Researcher: The target is the CI repressor from Acetobacter: MKDAVLTEIMMLRGLNKAISEACGLSTAAVSQWRRVPKKHVEKVSVVTGRSAAELRPDLFPNPENIEEAA

The starting antibody Fv, numbered sequentially along each chain, is: VH: QVQLLQSGAELVRPGSSVKISCKASGYTFIFYEMHWVKQRPGQGLEWIGQILPDMGTTHYNGNFRDKATLTADKSSSTAYMHLSSLTSEDSAVYFCAREDLEYDALEYWGQGTLVTVSA VL: DIQMTQSPASLSVSVGETVTITCRASENIGIFVIWYQQKQGKSPQLLVYAASRLADGVPSRFSGSGSGTQYSLKINSLQSEDFGSYYCQHDNGLPYTFGAGTKLEIK

Predicted starting complex, target first:
């Protein structure tokens, strides 16, 4: 089952395609996500305007910590 | 159930090449990164690189950029690693491993393929 | 590249003892540490991800902890099936790197 934040994102026209382009994935690959993959959080954050903490609160309790080196 | 079945052991000469296969089953092959990991006898693990079969995107450890080439055949759900210009340093067990989509962990591993480079 | 310094290289311990294995990262990697178990002659198996989360089917006697640059894997009340090698890995960007491993042997 897709999580709530990803469900909201996928209801917006054109975001699936924008995410797929930013991540270098097919739209089919993005459409089957249950949660935003950890490795793609930064790019999805840029495309959607949602923070890493909104996208994956289990992994990123502070937005300043979304950098891979953090 | 997710299974990764690798090709059999290889005994090869220095300067030659080898292509190792990793056949995936039990999941949608093209949506998960496949990783390759080297383990020399009695030693630790070294990450070689990854491929996402979806778009064919690869990333390599810089130490392997001139050694390993990763490919995937979507129709057979099989990932491949080609190792070139073999030396004794390339004698190792090579594993394929599938990345978990949500946490980047290497969740499922193949049984390993022993490559022995011997004059 | 991020270096993972794992210690000890080996331990000789008895069933029932508590073991702690540590990894130090060369830079802050947050919670992005993974632990694997590798039994002799077998493939590695996932134990812990995100520093402290147990993979499915892993017994509760295993626990992971740490953040920043210091991480630990703890095995409480060690069982005979726990002997083998243990590796940490960072997943804080590519390339992934592993600790050198800890071999856990029967005393």
């Amino acid at each position: 089952m897709k999580d709530a934040v990803l469900t909201e994102i996928m209801m917006l026209r054109g975001l699936n395609k924008a995410i797929s382009e930013a991540c270098g994935l097919s739209t089919a690959a993005v459409s089957q996500w249950r949660r935003v993959p950890k490795k793609h959080v930064e790019k999805v954050s840029v495309v959607t305007g949602r923070s890493a903490a909104e996208l994956r609160p289990d992994l990123f309790p502070n937005p300043e910590n979304i950098e891979e080196a953090a | 159930q997710v299974q990764l079945l690798q090709s059999g052991a290889e005994l090869v000469r220095p300067g030659s090449s080898v292509k190792i296969s990793c056949k995936a089953s039990g999941y949608t092959f093209i949506f998960y990164e496949m990783h390759w990991v080297k383990q020399r006898p009695g030693q630790g693990l070294e990450w070689i690189g990854q491929i996402l079969p979806d778009m064919g995107t690869t990333h390599y450890n810089g130490n392997f950029r001139d050694k390993a080439t990763l490919t995937a055949d979507k129709s057979s759900s099989t990932a491949y690693m080609h190792l070139s210009s073999l030396t004794s340093e390339d004698s190792a067990v090579y594993f394929c491993a599938r990345e978990d989509l949500e946490y980047d962990a290497l969740e499922y591993w193949g049984q390993g393929t022993l490559v022995t480079v011997s004059a | 590249d991020i270096q993972m310094t794992q210690s000890p290289a080996s331990l000789s311990v008895s069933v029932g003892e508590t073991v702690t294995i540590t990894c130090r990262a060369s830079e802050n990697i947050g919670i992005f540490v993974i632990w694997y178990q590798q039994k002799q002659g077998k493939s590695p198996q996932l134990l812990v991800y995100a520093a402290s989360r147990l993979a499915d089917g892993v017994p509760s006697r295993f626990s992971g902890s740490g953040s920043g640059t210091q991480y630990s894997l703890k095995i409480n009340s060690l069982q005979s099936e726990d002997f083998g090698s243990y590796y940490c890995q960072h997943d804080n960007g590519l390339p992934y790197t592993f600790g050198a491993g800890t071999k856990l042997e029967i005393k």

Modeller: All structures and binding effects here are predicted, not measured.

Researcher: Could heavy E33M + light G30P + light R53P + light N92I give the binder a tighter hold?

Modeller: No, the predicted hold is far looser. Heavy E33 forms a salt bridge with target K39, which neutral methionine only grazes. Heavy D54 also loses its hydrogen bond to the target S26 backbone. The missing charge is a likely cause, though the prolines could contribute.

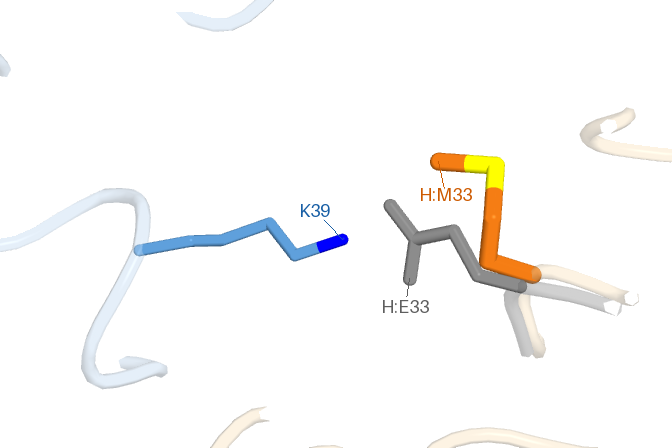
Heavy E33M beside target K39, with the old side chain gray, the new one orange and the target blue. In every panel, a dashed line is a polar contact in that particular model; the description keeps to bonds found in a majority of the models.

Researcher: Would heavy M55L + light N92F disrupt binding?

Modeller: No, predicted binding looks undisturbed, and the starting design stays. Leucine, hydrophobic like methionine, still rests against target L25, while the new phenylalanine only brushes target K38.

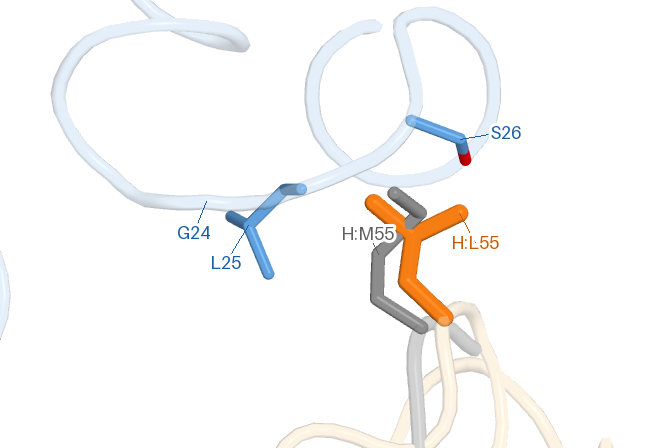
Heavy M55L with target G24, L25 and S26.

Researcher: Does heavy M55V + light I31P give the target a stronger partner than the best design so far?

Modeller: No, a weaker one is predicted. Valine keeps the contact with target L25, but proline gives up most of isoleucine's packing against target L59, which may explain the decline.

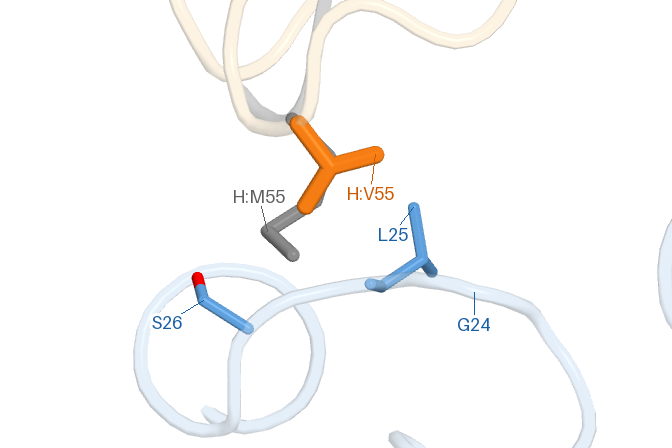
Heavy M55V with target G24, L25 and S26.

Researcher: I'm worried light E27T + light F32W might wreck binding. Should I be?

Modeller: No, predicted binding is about the same, and neither edit is kept. Tryptophan covers target K38, L59 and F60 as phenylalanine does, and light position 27 makes no lasting contact. Heavy L101 and E102 gain contacts while light I31 loses target L59, perhaps an even trade.

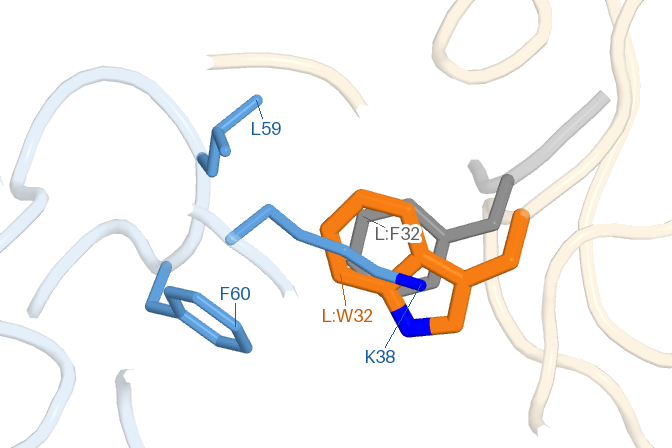
Light F32W with target K38, L59 and F60.

Researcher: How does binding shift, if at all, with heavy F31Y + light N92R?

Modeller: It shifts downward in the prediction. Both rings lie against target A28, A29 and Q32, so the contacts offer no clear explanation. The arginine hardly reaches target K38, though a positive charge near that lysine may be unfavorable.

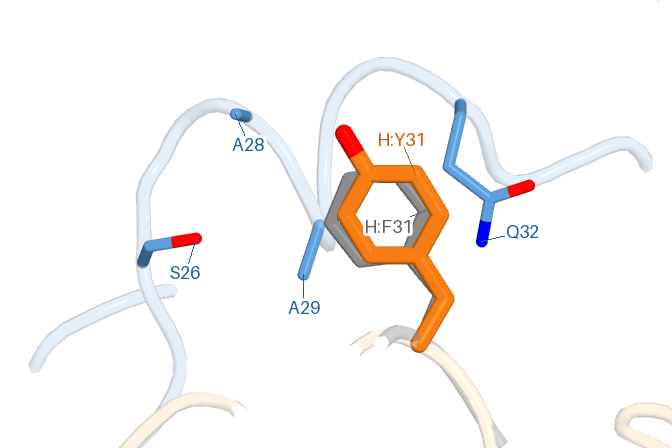
Heavy F31Y with target S26, A28, A29 and Q32.

Researcher: Could heavy F31A + heavy M55K tighten the hold?

Modeller: Yes, a tighter hold is predicted, and both edits carry forward. Alanine gives up target A28 and A29 but keeps Q32, while lysine reaches target G24 as well as L25. Heavy T28 now hydrogen-bonds to target Q32, and heavy D54 meets target A29. Removing the ring may let these neighbors settle closer.

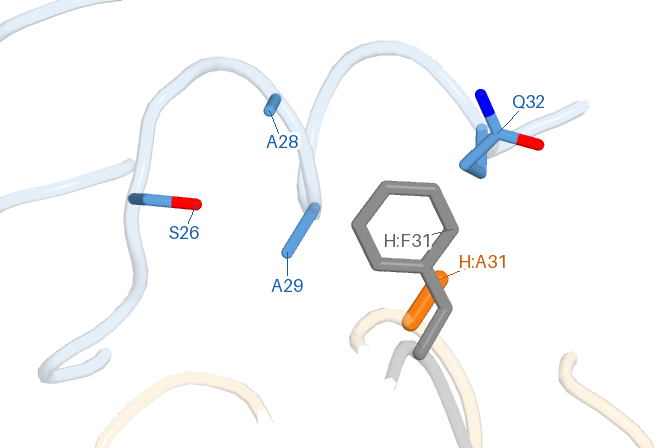
Heavy F31A with target S26, A28, A29 and Q32.

Researcher: Would heavy E33Q + heavy L101Q + heavy Y103E + light R53K disrupt binding?

Modeller: Yes, predicted binding is badly disrupted. Heavy Q33 loses the salt bridge to target K39, and heavy Q101 loses packing against target Q32. Heavy E103 pairs with target R35 and R56 but sits near the like-charged D58. Neutralizing heavy E33 again accompanies a large loss, which suggests its charge matters.

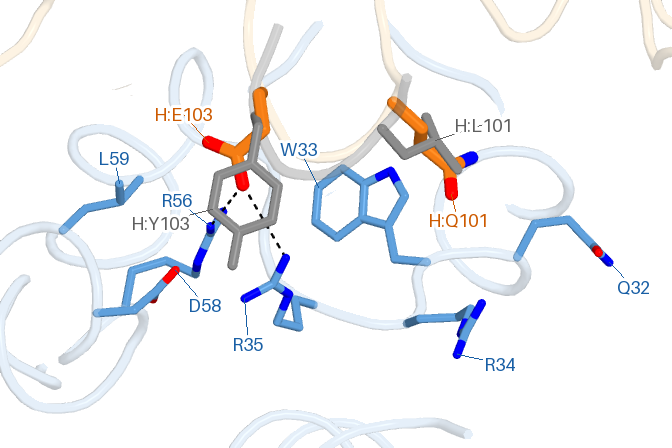
Heavy Y103E and L101Q with target Q32, W33, R35, R56 and D58.

Researcher: Does heavy T28K + heavy L52E + heavy D104N + light F32A make a stronger partner?

Modeller: No, a far weaker one is predicted, with no reliable bound structure. The edits remove the heavy D104 charge that pairs with target K38 and the light F32 ring that covers target K38 and F60. Stripping both from one lysine is a plausible cause.

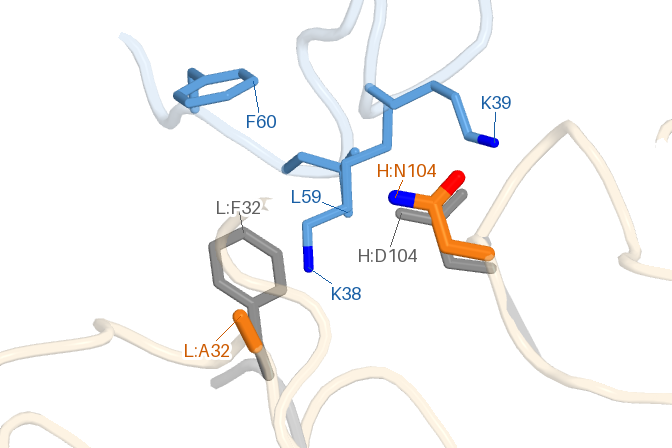
Heavy D104N and light F32A with target K38, K39, L59 and F60.

Researcher: Should I worry that heavy A31F + light R53K might wreck binding?

Modeller: Yes, binding is predicted to worsen. The restored ring regains target A28 and A29, but heavy T28 loses target Q32 and heavy D54 loses target A29. Light position 53 only skims target D58 either way, so the ring seems the likelier cause here.

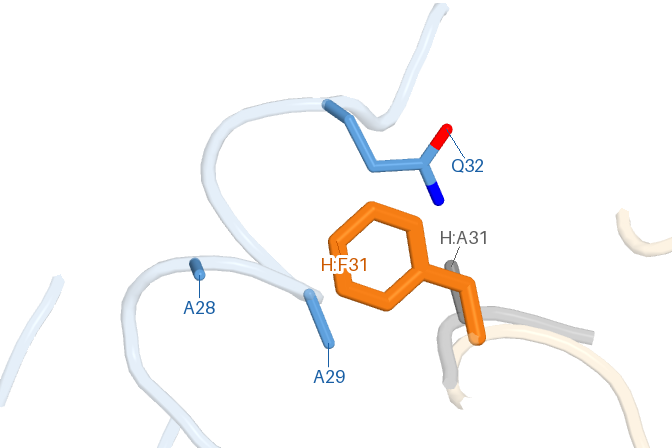
Heavy A31F with target A28, A29 and Q32.

Researcher: Which way, if any, does heavy T28D + heavy L52Q + heavy Y103W + heavy D104R move binding?

Modeller: Predicted binding falls steeply, and the new contacts are uncertain. Arginine puts a positive charge where heavy D104 pairs with target K38, probably causing repulsion. Tryptophan also replaces a tyrosine that hydrogen-bonds to target R35 and D58.

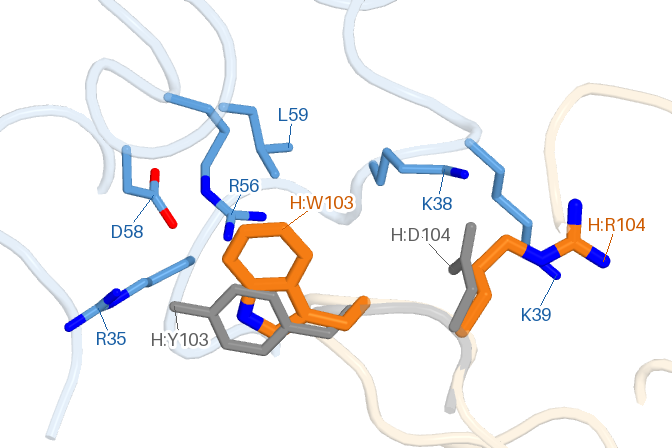
Heavy Y103W and D104R with target R35, K38, K39, R56, D58 and L59.

Researcher: Could heavy D54T + heavy Y103R + light I31Y + light F32W give a tighter hold?

Modeller: No, the modelled hold is much looser, and the binder cannot be placed with confidence. Heavy R103 might repel target R35, and replacing heavy D54 risks its hydrogen bonds to target S26. Light F32W, tolerated earlier, is less suspect.

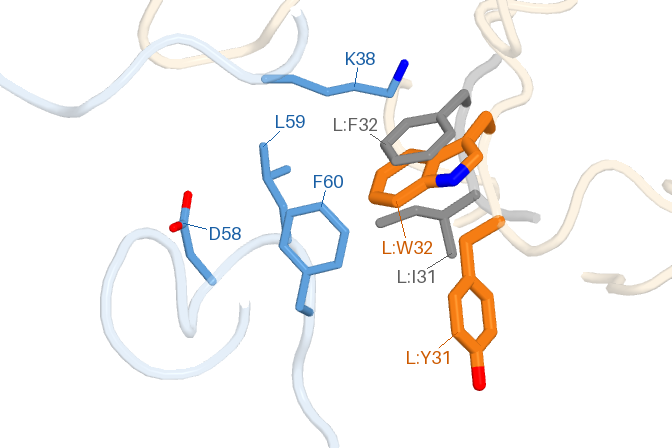
Light F32W and I31Y with target K38, D58, L59 and F60.

Researcher: Would heavy L101F + heavy E102P disrupt binding?

Modeller: Yes, severe disruption is predicted. Proline keeps the backbone hydrogen bond to target R56 but loses glutamate's salt bridge to target R35, and heavy Y103 loses its bonds to target R35 and D58. Phenylalanine trades target Q32 for P37. Gains at heavy D104 apparently cannot make up for releasing target R35.

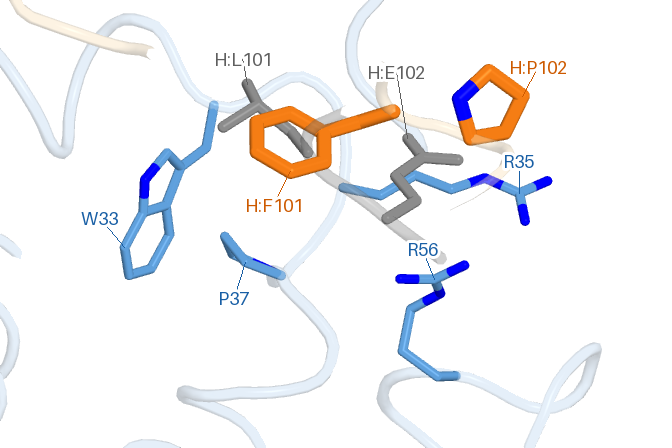
Heavy E102P and L101F with target W33, R35, P37 and R56, the old binder laid onto the new pose.

Researcher: Does the target get a stronger partner with heavy A31S + heavy D54E + light F32T + light D91W?

Modeller: No, the prediction is a much weaker one, without a trustworthy pose. Target K38 is deprived of both the light F32 ring and the light D91 charge, again suggesting that this lysine is an anchor, though no edit is isolated.

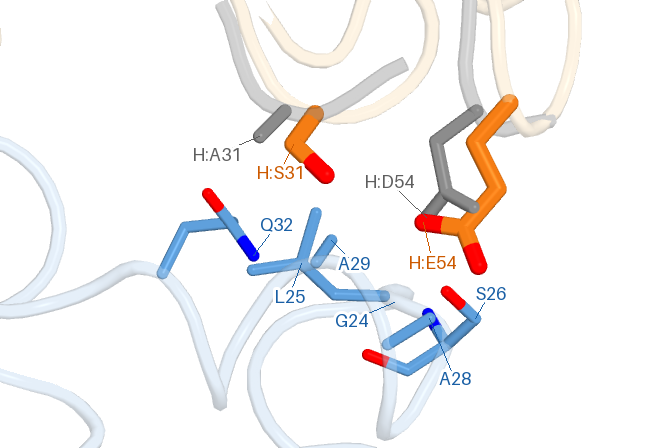
Heavy D54E and A31S with target G24, L25, S26, A28, A29 and Q32, the variant laid onto the earlier design's pose.

Researcher: I'm worried about heavy A31F + heavy D54E + heavy L101Q + heavy Y103D. Should I be?

Modeller: No, binding is predicted to improve, making this the best design so far. Heavy Q101 hydrogen-bonds to target Q32, where leucine only packs, and heavy E102 gains a backbone-to-backbone bond with target K38. Heavy E54 still bonds to target S26, though not its backbone. Heavy F31 regains target A28 and A29 as heavy T28 leaves Q32. Heavy D103 sheds tyrosine's contacts, yet its charge may suit this basic surface. Heavy A31F, D54E and L101Q each appear in losing trials too, so the accompanying edits seem to matter.

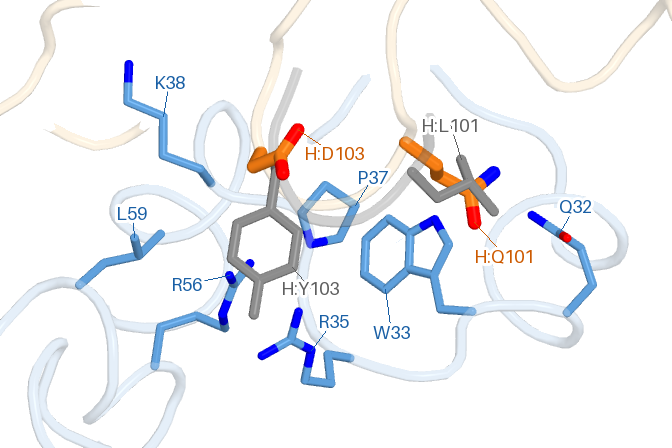
Heavy Y103D and L101Q with target Q32, W33, R35, K38, R56 and L59.

Researcher: How does binding shift, if at all, with heavy L52N + heavy E102D + light L94W + light P95Q?

Modeller: Predicted binding shifts upward, and all four edits are kept. Light W94 lies against target K39 and H40, where the smaller leucine makes no lasting contact. Heavy D102 preserves glutamate's interactions, and heavy D104 adds a hydrogen bond to the target K39 backbone. Heavy N52 and light Q95 make little or no contact, so tryptophan's added surface is a plausible but unisolated contributor.

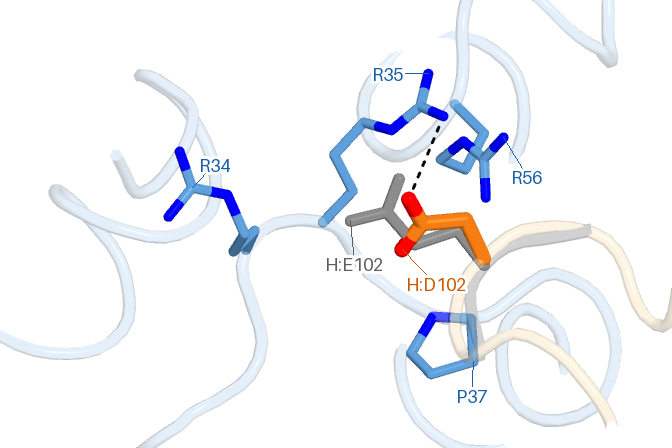
Heavy E102D with target R34, R35, P37 and R56.

Researcher: Which design is best overall?

Modeller: That last one, predicted to bind far better than the start. It carries heavy L52N + D54E + M55K + L101Q + E102D + Y103D and light L94W + P95Q: VH: QVQLLQSGAELVRPGSSVKISCKASGYTFIFYEMHWVKQRPGQGLEWIGQINPEKGTTHYNGNFRDKATLTADKSSSTAYMHLSSLTSEDSAVYFCAREDQDDDALEYWGQGTLVTVSA VL: DIQMTQSPASLSVSVGETVTITCRASENIGIFVIWYQQKQGKSPQLLVYAASRLADGVPSRFSGSGSGTQYSLKINSLQSEDFGSYYCQHDNGWQYTFGAGTKLEIK

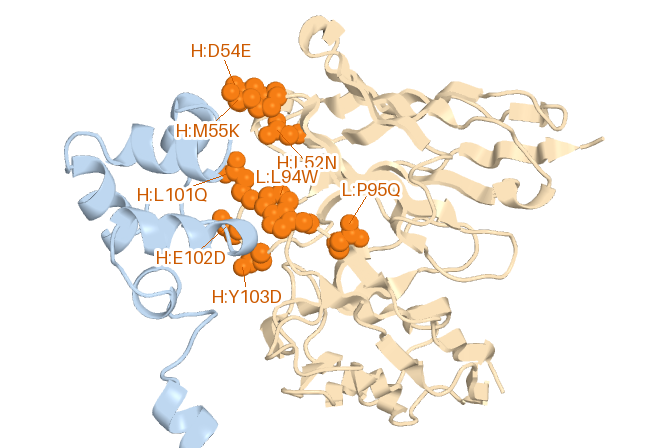
The final complex, target pale blue and binder pale orange, with side chains that differ from the start as orange spheres.

Researcher: What does this target want from a binder?

Modeller: The predictions favor acidic side chains facing its basic patch: heavy E33 and E99 at target K39, heavy D104 and light D91 at target K38, and either acid at heavy 102 for target R35. In the final model, heavy D103 also pairs with target R35 and R56, despite nearby D58.

Around those charges, they favor an aromatic ring at light 32 against target K38, L59 and F60, light W94 against target K39 and H40, and hydrophobic light I31 against target L59. Heavy 54 and 101 supply hydrogen bonds to target S26 and Q32. Heavy 55 suits a side chain that packs against target L25, while alanine or phenylalanine can serve at heavy 31, depending on context.

They argue against neutralizing or reversing the salt-bridging acids, adding arginine near the basic patch, shrinking light F32, or putting proline at contact positions. Every trial combines edits, so each of these preferences remains an inference.